# Side-chain swaps in a minibinder against a DUF1203 domain-containing protein

The target is a DUF1203 domain-containing protein from Betaproteobacteria.

Target sequence: MPAYRIIPIDPDFVARARAGRDDQGQLVEHHIAAGGEPLRDQLRRACAGERIILASYCPFESTGPYREYGPVFVSSELPAPAVPAWLPWEGDTPYLGRQIVVRGYSDEERIVDAYVSSRDQADADIARLFAQPDIRFILMRFAAWGCYALRLERQEPPEPAGSGG

Starting binder: GVFSEDDREAIRSYFSPYLNVEYEEIRKFAESLLKLVEDPEVSPESMRKLLKENVTDPIVKSYLKHMIDMIIYYLRRR

Modelled complex:
């Protein structure tokens, strides 16, 4: 098991976007994919011709100077796949691409540290971030466009048998 | 076969939630795949063949291919 857990984009946001409104209360945009658009609810790249939604997403819970909204694509109609255990660097058109920005955030949702990571460096950079005790979560962002890609948290130690009863 | 019983159980767990989705072509594929996985001779090739032969919508095919690729990737990694 990796040292991180992949946290899916908020499914309530996806449902609101499919109903027509985003995190800023704006009407979403409906598109036919050209192909390659990163679908945040799917963790894959869109197929040409796929019906997709462009909407504003806020991955933060608190007010503050680091809070931001940004554009995301999600599928108009396909169910979210199961969340993978390892970052999905493989496949015909990998979701994350060749470089990704990794930003470590505190409990107060402030940026503590960050890297621009290649595929080969990403696991080490993530481990380096999560070795810092004041980092609570990581947001991964597409390097060129800067948009939200996905969220990571530390993998919790396994619970002892019977404690979750 | 190329999959252990633990591998086949992981595949079942990965696809079982799709038995309840409203999207008919995905649900029907999940039903067929779960039958295929009960055969100890199931392989990545037989799963991909099932997809190629039973799903006609290219967008649904691309979606389901991604799911197959992800569970195969997980099994090789763990």
């Amino acid at each position: 098991m990796p040292a991180y857990r992949i946290i899916p984009i908020d499914p309530d946001f996806v449902a609101r976007a499919r109903a027509g409104r985003d995190d800023q209360g704006q009407l979403v945009e409906h598109h036919i994919a050209a192909g390659g658009e990163p679908l945040r609810d799917q963790l894959r790249r869109a197929c040409a011709g796929e019906r997709i939604i462009l909407a504003s997403y806020c991955p933060f819970e608190s007010t503050g100077p680091y809070r931001e909204y940004g554009p995301v694509f999600v599928s108009s109609e396909l169910p979210a796949p199961a969340v993978p255990a390892w970052l999905p660097w493989e496949g015909d058109t990998p979701y994350l691409g060749r470089q990704i920005v990794v930003r470590g955030y505190s409990d107060e949702e402030r940026i503590v540290d960050a890297y621009v990571s290649s595929r080969d460096q990403a696991d080490a950079d993530i481990a380096r971030l999560f070795a810092q005790p004041d980092i609570r979560f990581i947001l991964m962002r597409f390097a060129a466009w800067g948009c939200y890609a996905l969220r990571l948290e530390r993998q919790e130690p396994p619970e002892p048998a019977g404690s979750g009863g | 076969g190329v999959f252990s019983e633990d591998d086949r159980e992981a595949i079942r767990s990965y696809f079982s939630p799709y038995l309840n989705v409203e999207y008919e072509e995905i649900r029907k594929f999940a039903e067929s795949l779960l039958k295929l996985v009960e055969d100890p001779e199931v392989s990545p090739e037989s799963m991909r063949k099932l997809l190629k032969e039973n799903v006609t919508d290219p967008i649904v095919k691309s979606y389901l291919k991604h799911m197959i690729d992800m569970i195969i990737y997980y099994l090789r990694r763990r």

All structures and binding effects described here are computational predictions, not measurements.

## Around target P79 and W86

The first design, I26→K, would seem to leave predicted affinity far below that of the starting binder, which remains the baseline. In binder helix 2, I26 packs against target P79, whereas the lysine variant has no reliable pose. A charged side chain is probably a poor partner for the nonpolar proline ring.

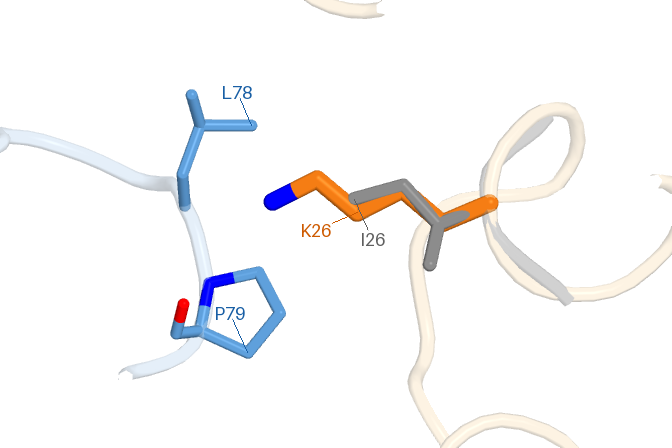
I26→K laid onto the baseline pose near target L78 and P79, with the old side chain gray, the new one orange and target residues blue. Throughout, dashed lines are the polar contacts of just the one model drawn; the text goes by what most predictions agree on, which may be fewer bonds.

The Y74→D form is predicted to grip the target more tightly and becomes the baseline. The tyrosine, in binder helix 4, rests against target A85 and W86. Aspartate keeps these contacts, adds target P84 and hydrogen-bonds to the backbone of A85 and W86. A short carboxylate suits exposed backbone NH groups, which likely explains the gain. Elsewhere, binder Y14 gains a hydrogen bond to the target A82 backbone, and binder M67 meets target P81.

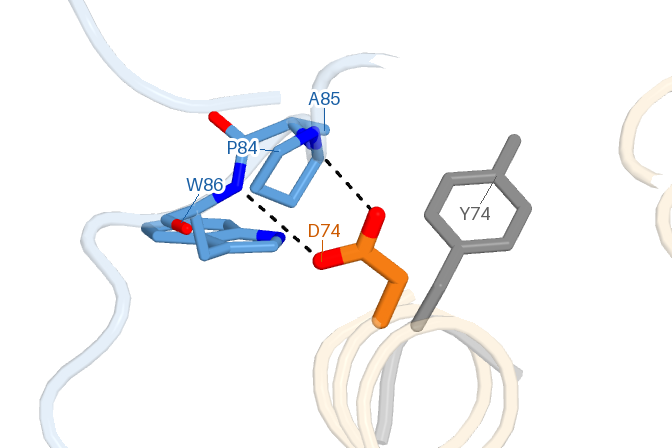
Y74→D beside target P84, A85 and W86.

## The target surface around R44, E50 and L78

Relative to the baseline, Y14→L/I26→V/S62→M/H66→E sharply lowers predicted affinity, and no dependable pose emerges. In the baseline, binder Y14 and H66 hydrogen-bond to the target backbone at A82 and Q42, while binder I26 and S62 touch target P79 and C47. Leucine cannot form such a bond, and glutamate cannot donate one as histidine can, but the loss cannot be assigned to any one swap.

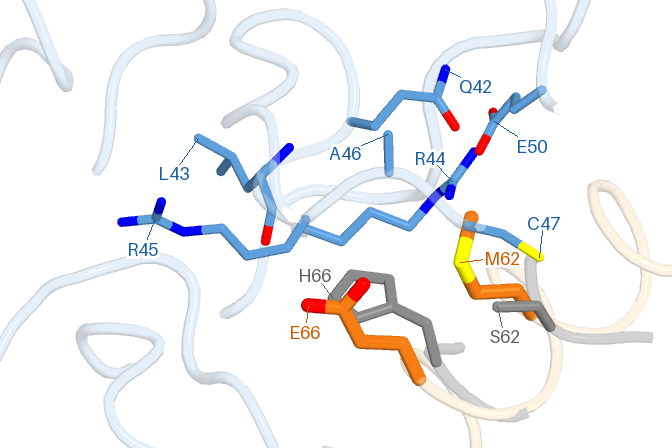
H66→E and S62→M laid onto the baseline pose near target Q42, R44 and C47.

The next design is Y18→F/Y63→R. Predicted binding is greatly diminished by it. Phenylalanine in binder helix 1 still touches target P81 but lacks the hydroxyl that bonds to the target backbone at A80 and A82. In helix 4, binder Y63 lies against target Q42, R44, L78 and P79 and bonds to the P79 backbone. Arginine trades all this for salt bridges with target E50 and E77. The pose shifts and binder I26 leaves target P79, so the new charge pairs apparently do not repay what is lost.

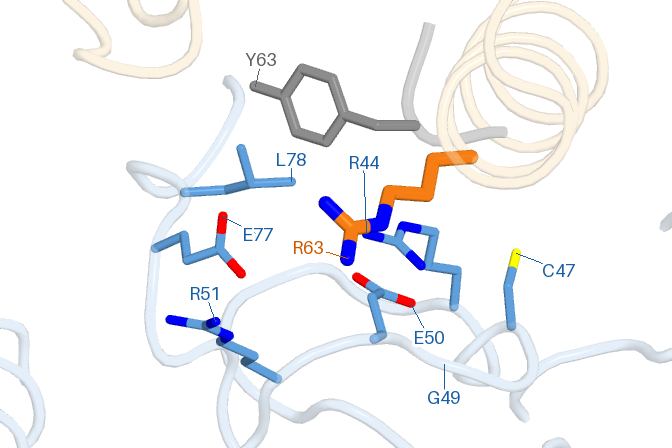
Y63→R among target R44, E50, E77 and L78.

Y63→E, placed alone in the baseline, shifts predicted binding very unfavorably. The tyrosine's packing and backbone hydrogen bond give way to a complex that cannot be modelled with confidence. Although target R44 is nearby, a carboxylate may be costly to bury beside target L78 and P79.

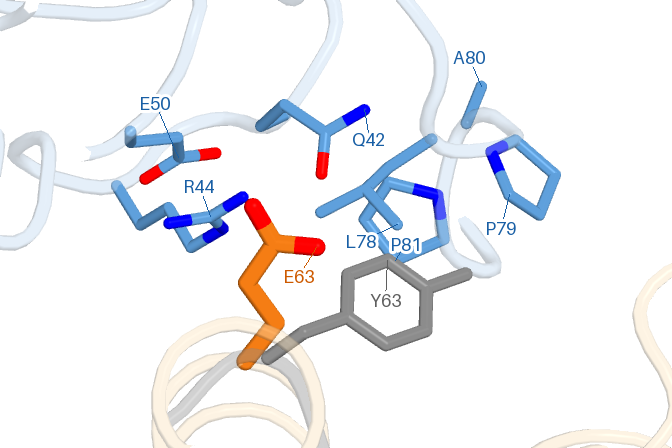
Y63→E laid onto the baseline pose near target R44, L78 and P79.

It would seem that I26→V/I59→L/H66→F/Y73→A leaves predicted affinity much lower. The shorter valine only grazes target P79, while leucine keeps the contact with target E50. Phenylalanine lies against target L43 and R44 but cannot make the histidine's bond to the Q42 backbone. Alanine retains target E90 and gives up W86. These losses may add up, though none is tested separately.

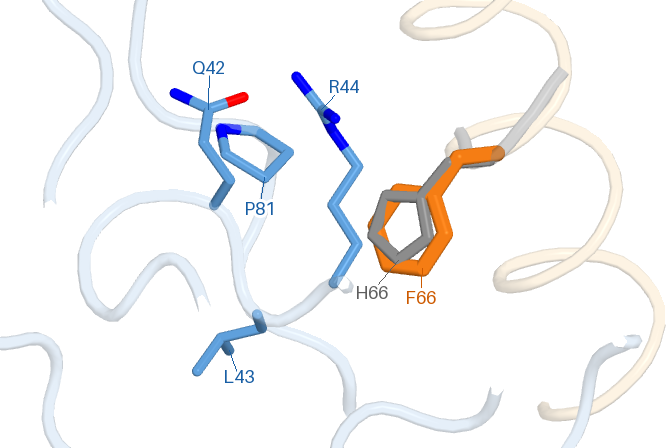
H66→F beside target Q42, L43 and R44.

The I59→R/R77→W form is expected to grip the target far less tightly. Binder I59, in helix 4, sits against target E50. Arginine there reaches a salt bridge with target E77 but also comes close to the positive charge of target R51. Tryptophan keeps the contact of binder R77 with target W86 and forfeits its salt bridge with target D123. Binder Y18 also loses its bond to the target A80 backbone. Charge repulsion is one plausible contributor.

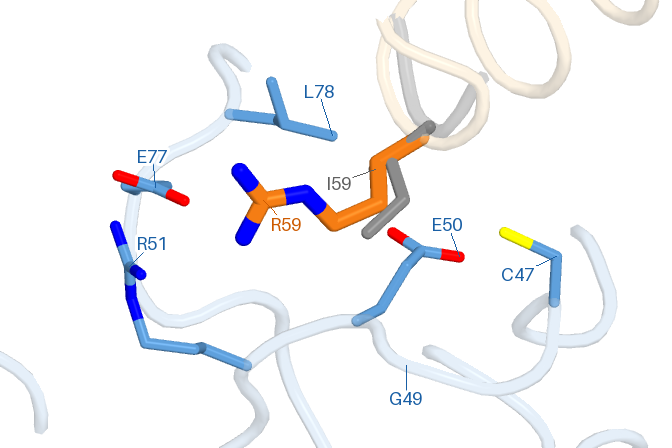
I59→R near target E50, R51 and E77.

Against the baseline, P17→Q/Y63→A raises predicted affinity, and both swaps are carried forward. Binder P17 has no steady contact, and glutamine just brushes target A82. Alanine gives up the tyrosine's hydrogen bond and only skims target Q42, R44 and L78, yet binder Y23 gains target E77 and P79, and binder H66 gains target L43. A smaller side chain may let its neighbours settle closer, or removing proline may relax helix 1. The two effects cannot be separated.

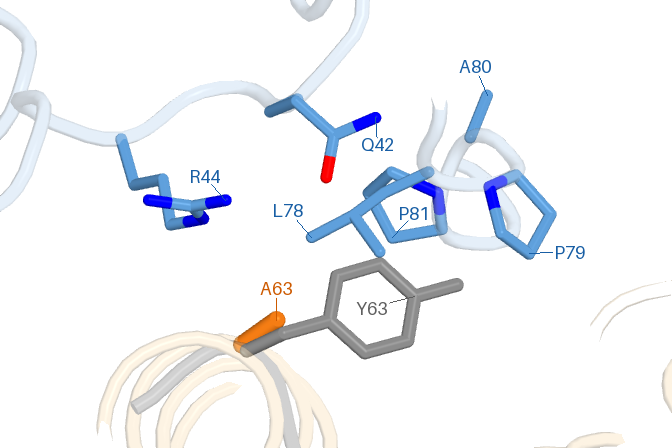
Y63→A near target Q42, R44 and L78.

Here A63→K/R77→K is examined. Predicted binding is strongly diminished by it. Binder K63 refills the space beside target L78 and P79, hydrogen-bonding to target Q42 and the P79 backbone, but binder H66 loses its own bond to the Q42 backbone. Binder K77 stays on target W86 without the salt bridge to D123. Every charged residue tried at position 63 has fared badly, which suggests that the site disfavors charge even when hydrogen bonds form.

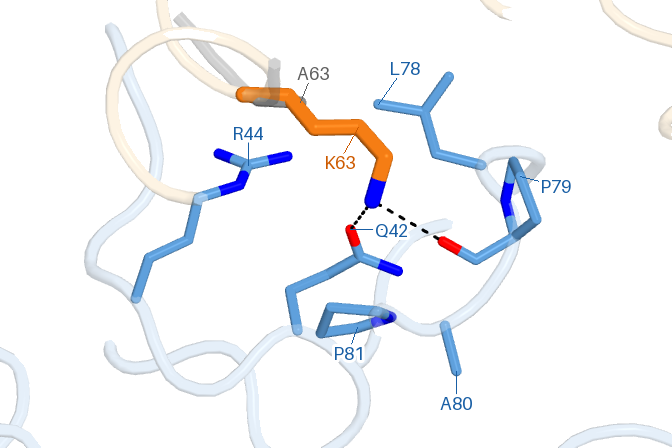
A63→K among target Q42, L78 and P79.

## Binder helix 3 and the target's P84–E90 loop

N54→T, when placed in the baseline, leaves predicted binding about where it was and is not kept. Neither side chain at this position in binder helix 3 makes steady contact with the target, so little change is to be expected.

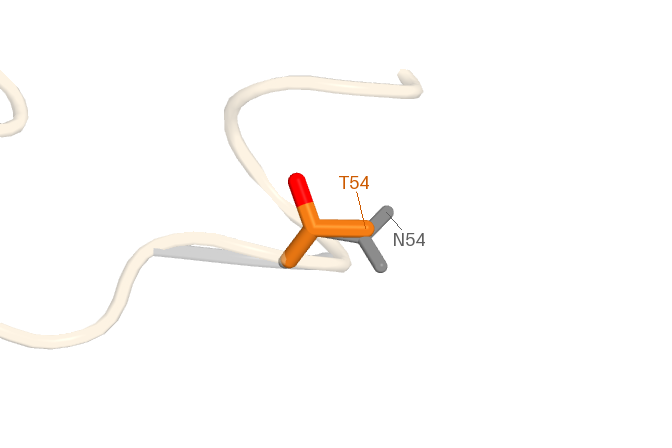
N54→T, with no target residue close enough to be drawn.

It would seem that Y73→H also leaves predicted affinity about level, and the baseline stands. In binder helix 4, tyrosine touches target W86 and E90, while the smaller histidine touches only E90. The tyrosine's contact with W86 therefore appears to contribute little.

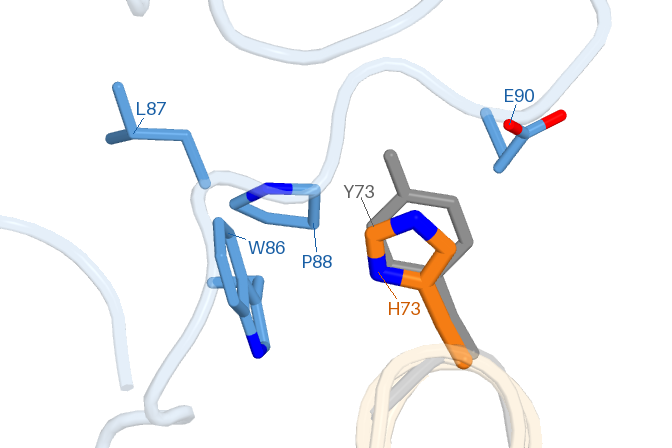
Y73→H near target W86 and E90.

The D74→E form is predicted to grip the target less tightly. Like aspartate, glutamate contacts target P84 and A85 and bonds to the backbone of A85 and W86. The losses lie elsewhere: binder Y23 leaves target P79, binder H66 leaves target L43, and binder R77 loses its salt bridge with target D123. The extra methylene may hold the same backbone bonds only by nudging the rest of the binder out of position.

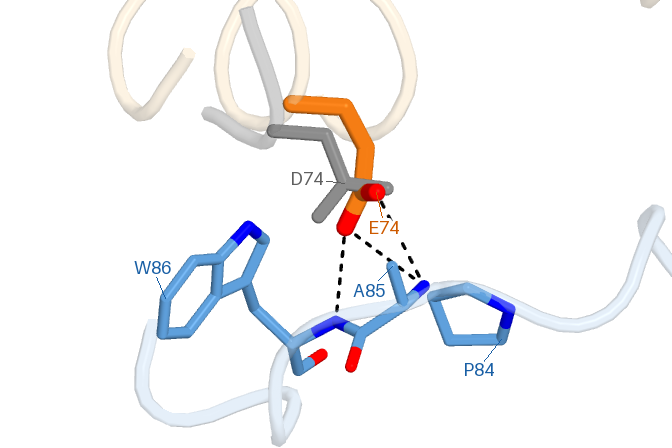
D74→E beside target P84, A85 and W86.

Compared with the baseline, V21→A/Y23→N/Y73→R/R77→K raises predicted affinity and becomes the new baseline. The smaller residues at binder loop positions 21 and 23 withdraw from target P79 and E77, keeping only a faint touch on L78, while binder Y18 picks up P79. Binder R73 forms a salt bridge with target E90, bonds to the W86 backbone and lies against P88. Its long, positive side chain is a plausible source of the gain, although it is not tested alone. Binder K77 again keeps target W86 and loses D123. That this is tolerated points to lysine at position 63 as the likelier problem in A63→K/R77→K.

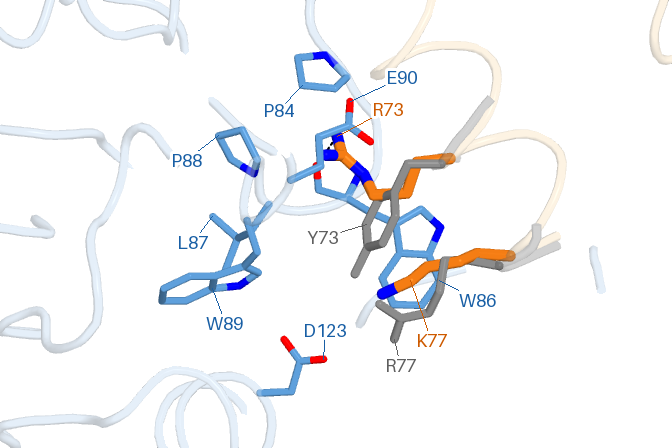
Y73→R and R77→K near target W86, P88, E90 and D123.

## The target's L78–A82 stretch and its flanks

The next design is Y14→F/I26→W/H66→E/R73→H. Predicted binding is greatly diminished by it, with no trustworthy pose. The swaps remove the hydroxyl that bonds to target A82, put a bulky ring where isoleucine meets target P79, and replace the arginine paired with target E90. They also remove binder H66, which now bonds to the target backbone at Q42 and L43. Any of these could contribute.

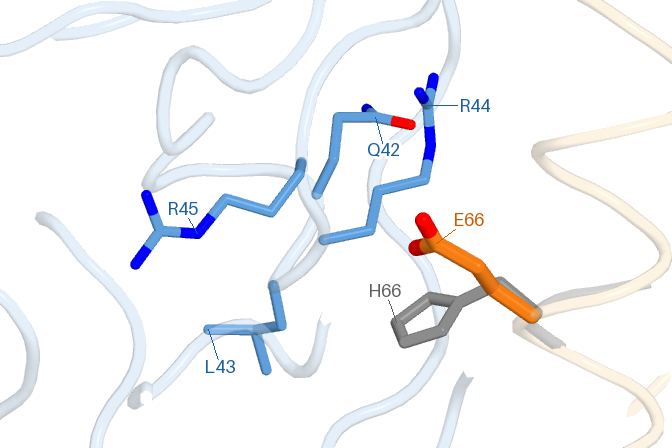
H66→E laid onto the baseline pose near target Q42, L43 and R44.

Y14→K/R78→Q, introduced into the baseline, leaves predicted binding essentially where it was and is not adopted. Lysine still rests on target A82 without the tyrosine's backbone bond, which suggests that this bond is dispensable. At the binder's C terminus, arginine has no steady contact and glutamine only grazes target M1. Binder R73 moves its backbone bond from target W86 to L87.

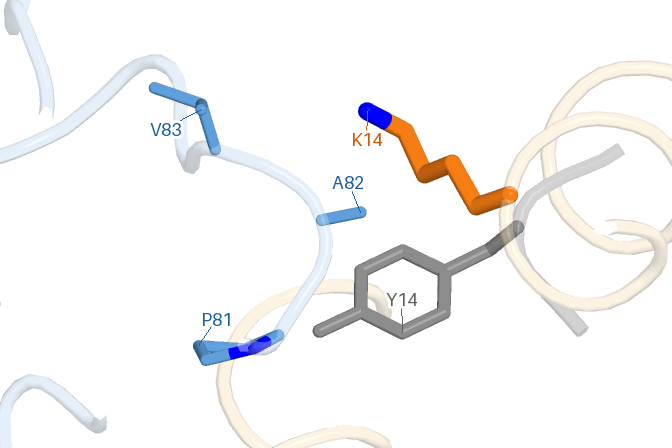
Y14→K beside target P81, A82 and V83.

It would seem that Q17→E/Y18→L/I26→T/D74→Y leaves predicted affinity far lower, and the binder cannot be placed reliably. Binder Q17 has only a marginal contact with target A82, but Y18 and D74 bond to the target backbone at A80, A82, A85 and W86, and I26 covers target P79. Returning to tyrosine at position 74 undoes an earlier gain, and replacing Y18 and I26 probably compounds the loss.

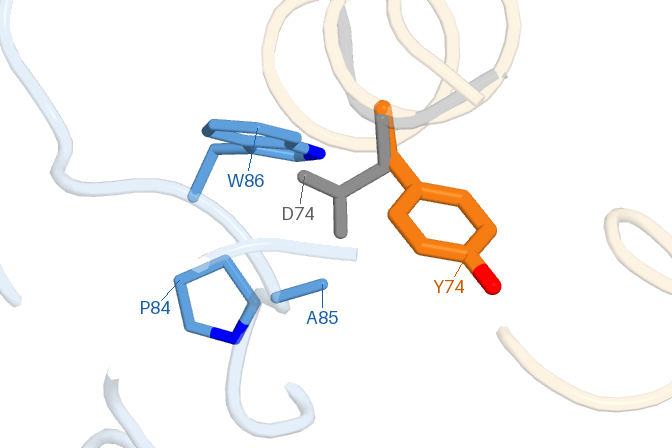
D74→Y laid onto the baseline pose near target P84, A85 and W86.

The V60→E form is predicted to grip the target much less tightly and yields no convincing pose. Valine in binder helix 4 only brushes target L78, so lost contact hardly explains the result. A charge here may be poorly solvated beside the leucine, or may disturb the binder's own packing.

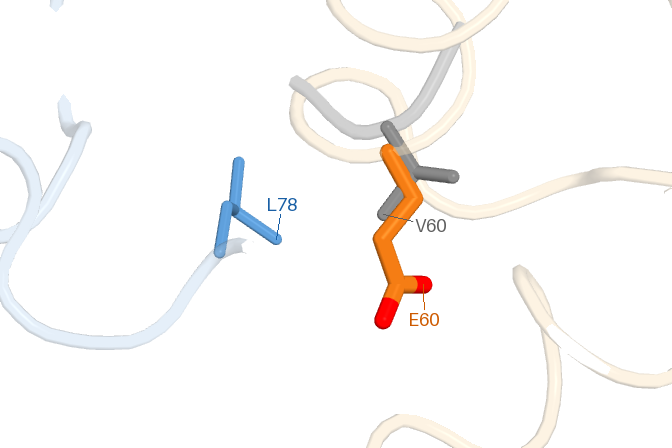
V60→E laid onto the baseline pose near target L78.

Relative to the baseline, Y18→F/A63→L steeply lowers predicted affinity, again without a dependable pose. Phenylalanine removes the hydroxyl that bonds to the target backbone at A80 and A82, and leucine adds branched bulk where alanine skims target Q42, R44 and L78. Both designs containing Y18→F fare badly, but both also change position 63, so the hydroxyl's importance remains an inference.

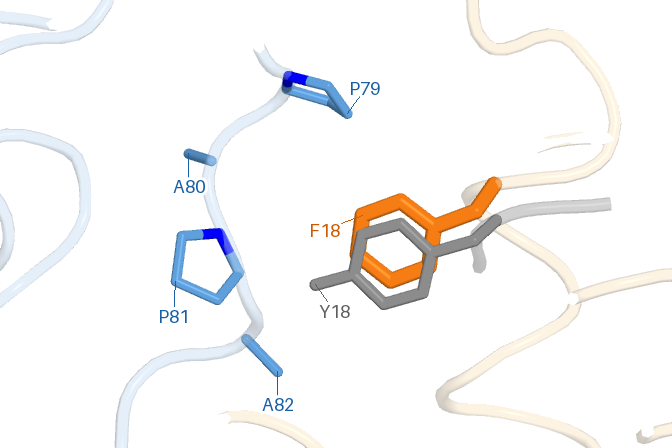
Y18→F laid onto the baseline pose near target P79, A80, P81 and A82.

## The interface as a whole

The best design carries P17→Q/V21→A/Y23→N/Y63→A/Y73→R/Y74→D/R77→K. It is predicted to bind far better than the starting binder, and its interface is modelled with confidence.

Final binder: GVFSEDDREAIRSYFSQYLNAENEEIRKFAESLLKLVEDPEVSPESMRKLLKENVTDPIVKSALKHMIDMIIRDLRKR

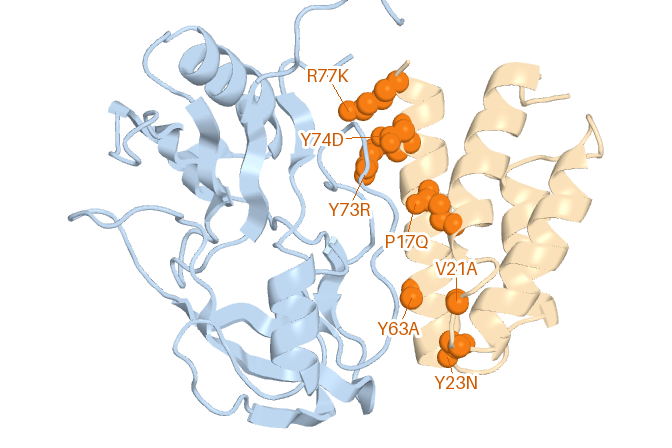
The final complex, with the target pale blue, the binder pale orange and side chains that differ from the start as orange spheres.

The predictions favor a binder that hydrogen-bonds to the target's exposed backbone and covers its prolines. The clearest preference is for aspartate at binder position 74, facing target A85 and W86, over either glutamate or tyrosine. Binder Y18, bonded to target A80 and A82, and H66, bonded to target Q42 and L43, appear worth keeping, although neither is changed in isolation. Nonpolar contact comes from binder I26 on target P79, I59 on target C47 and E50, and M67 and M70 on target P81. The best design also has arginine at position 73, opposite target E90, and alanine at position 63.

Binder positions 14, 54, 77 and 78 tolerate some change, and large side chains at 21 and 23 seem unnecessary. The predictions disfavor charge at binder positions 26, 60 and 63, near target L78 and P79. New salt bridges to target E50 or E77 appear only in designs predicted to bind much worse, and seem a poor exchange for backbone hydrogen bonds and close packing.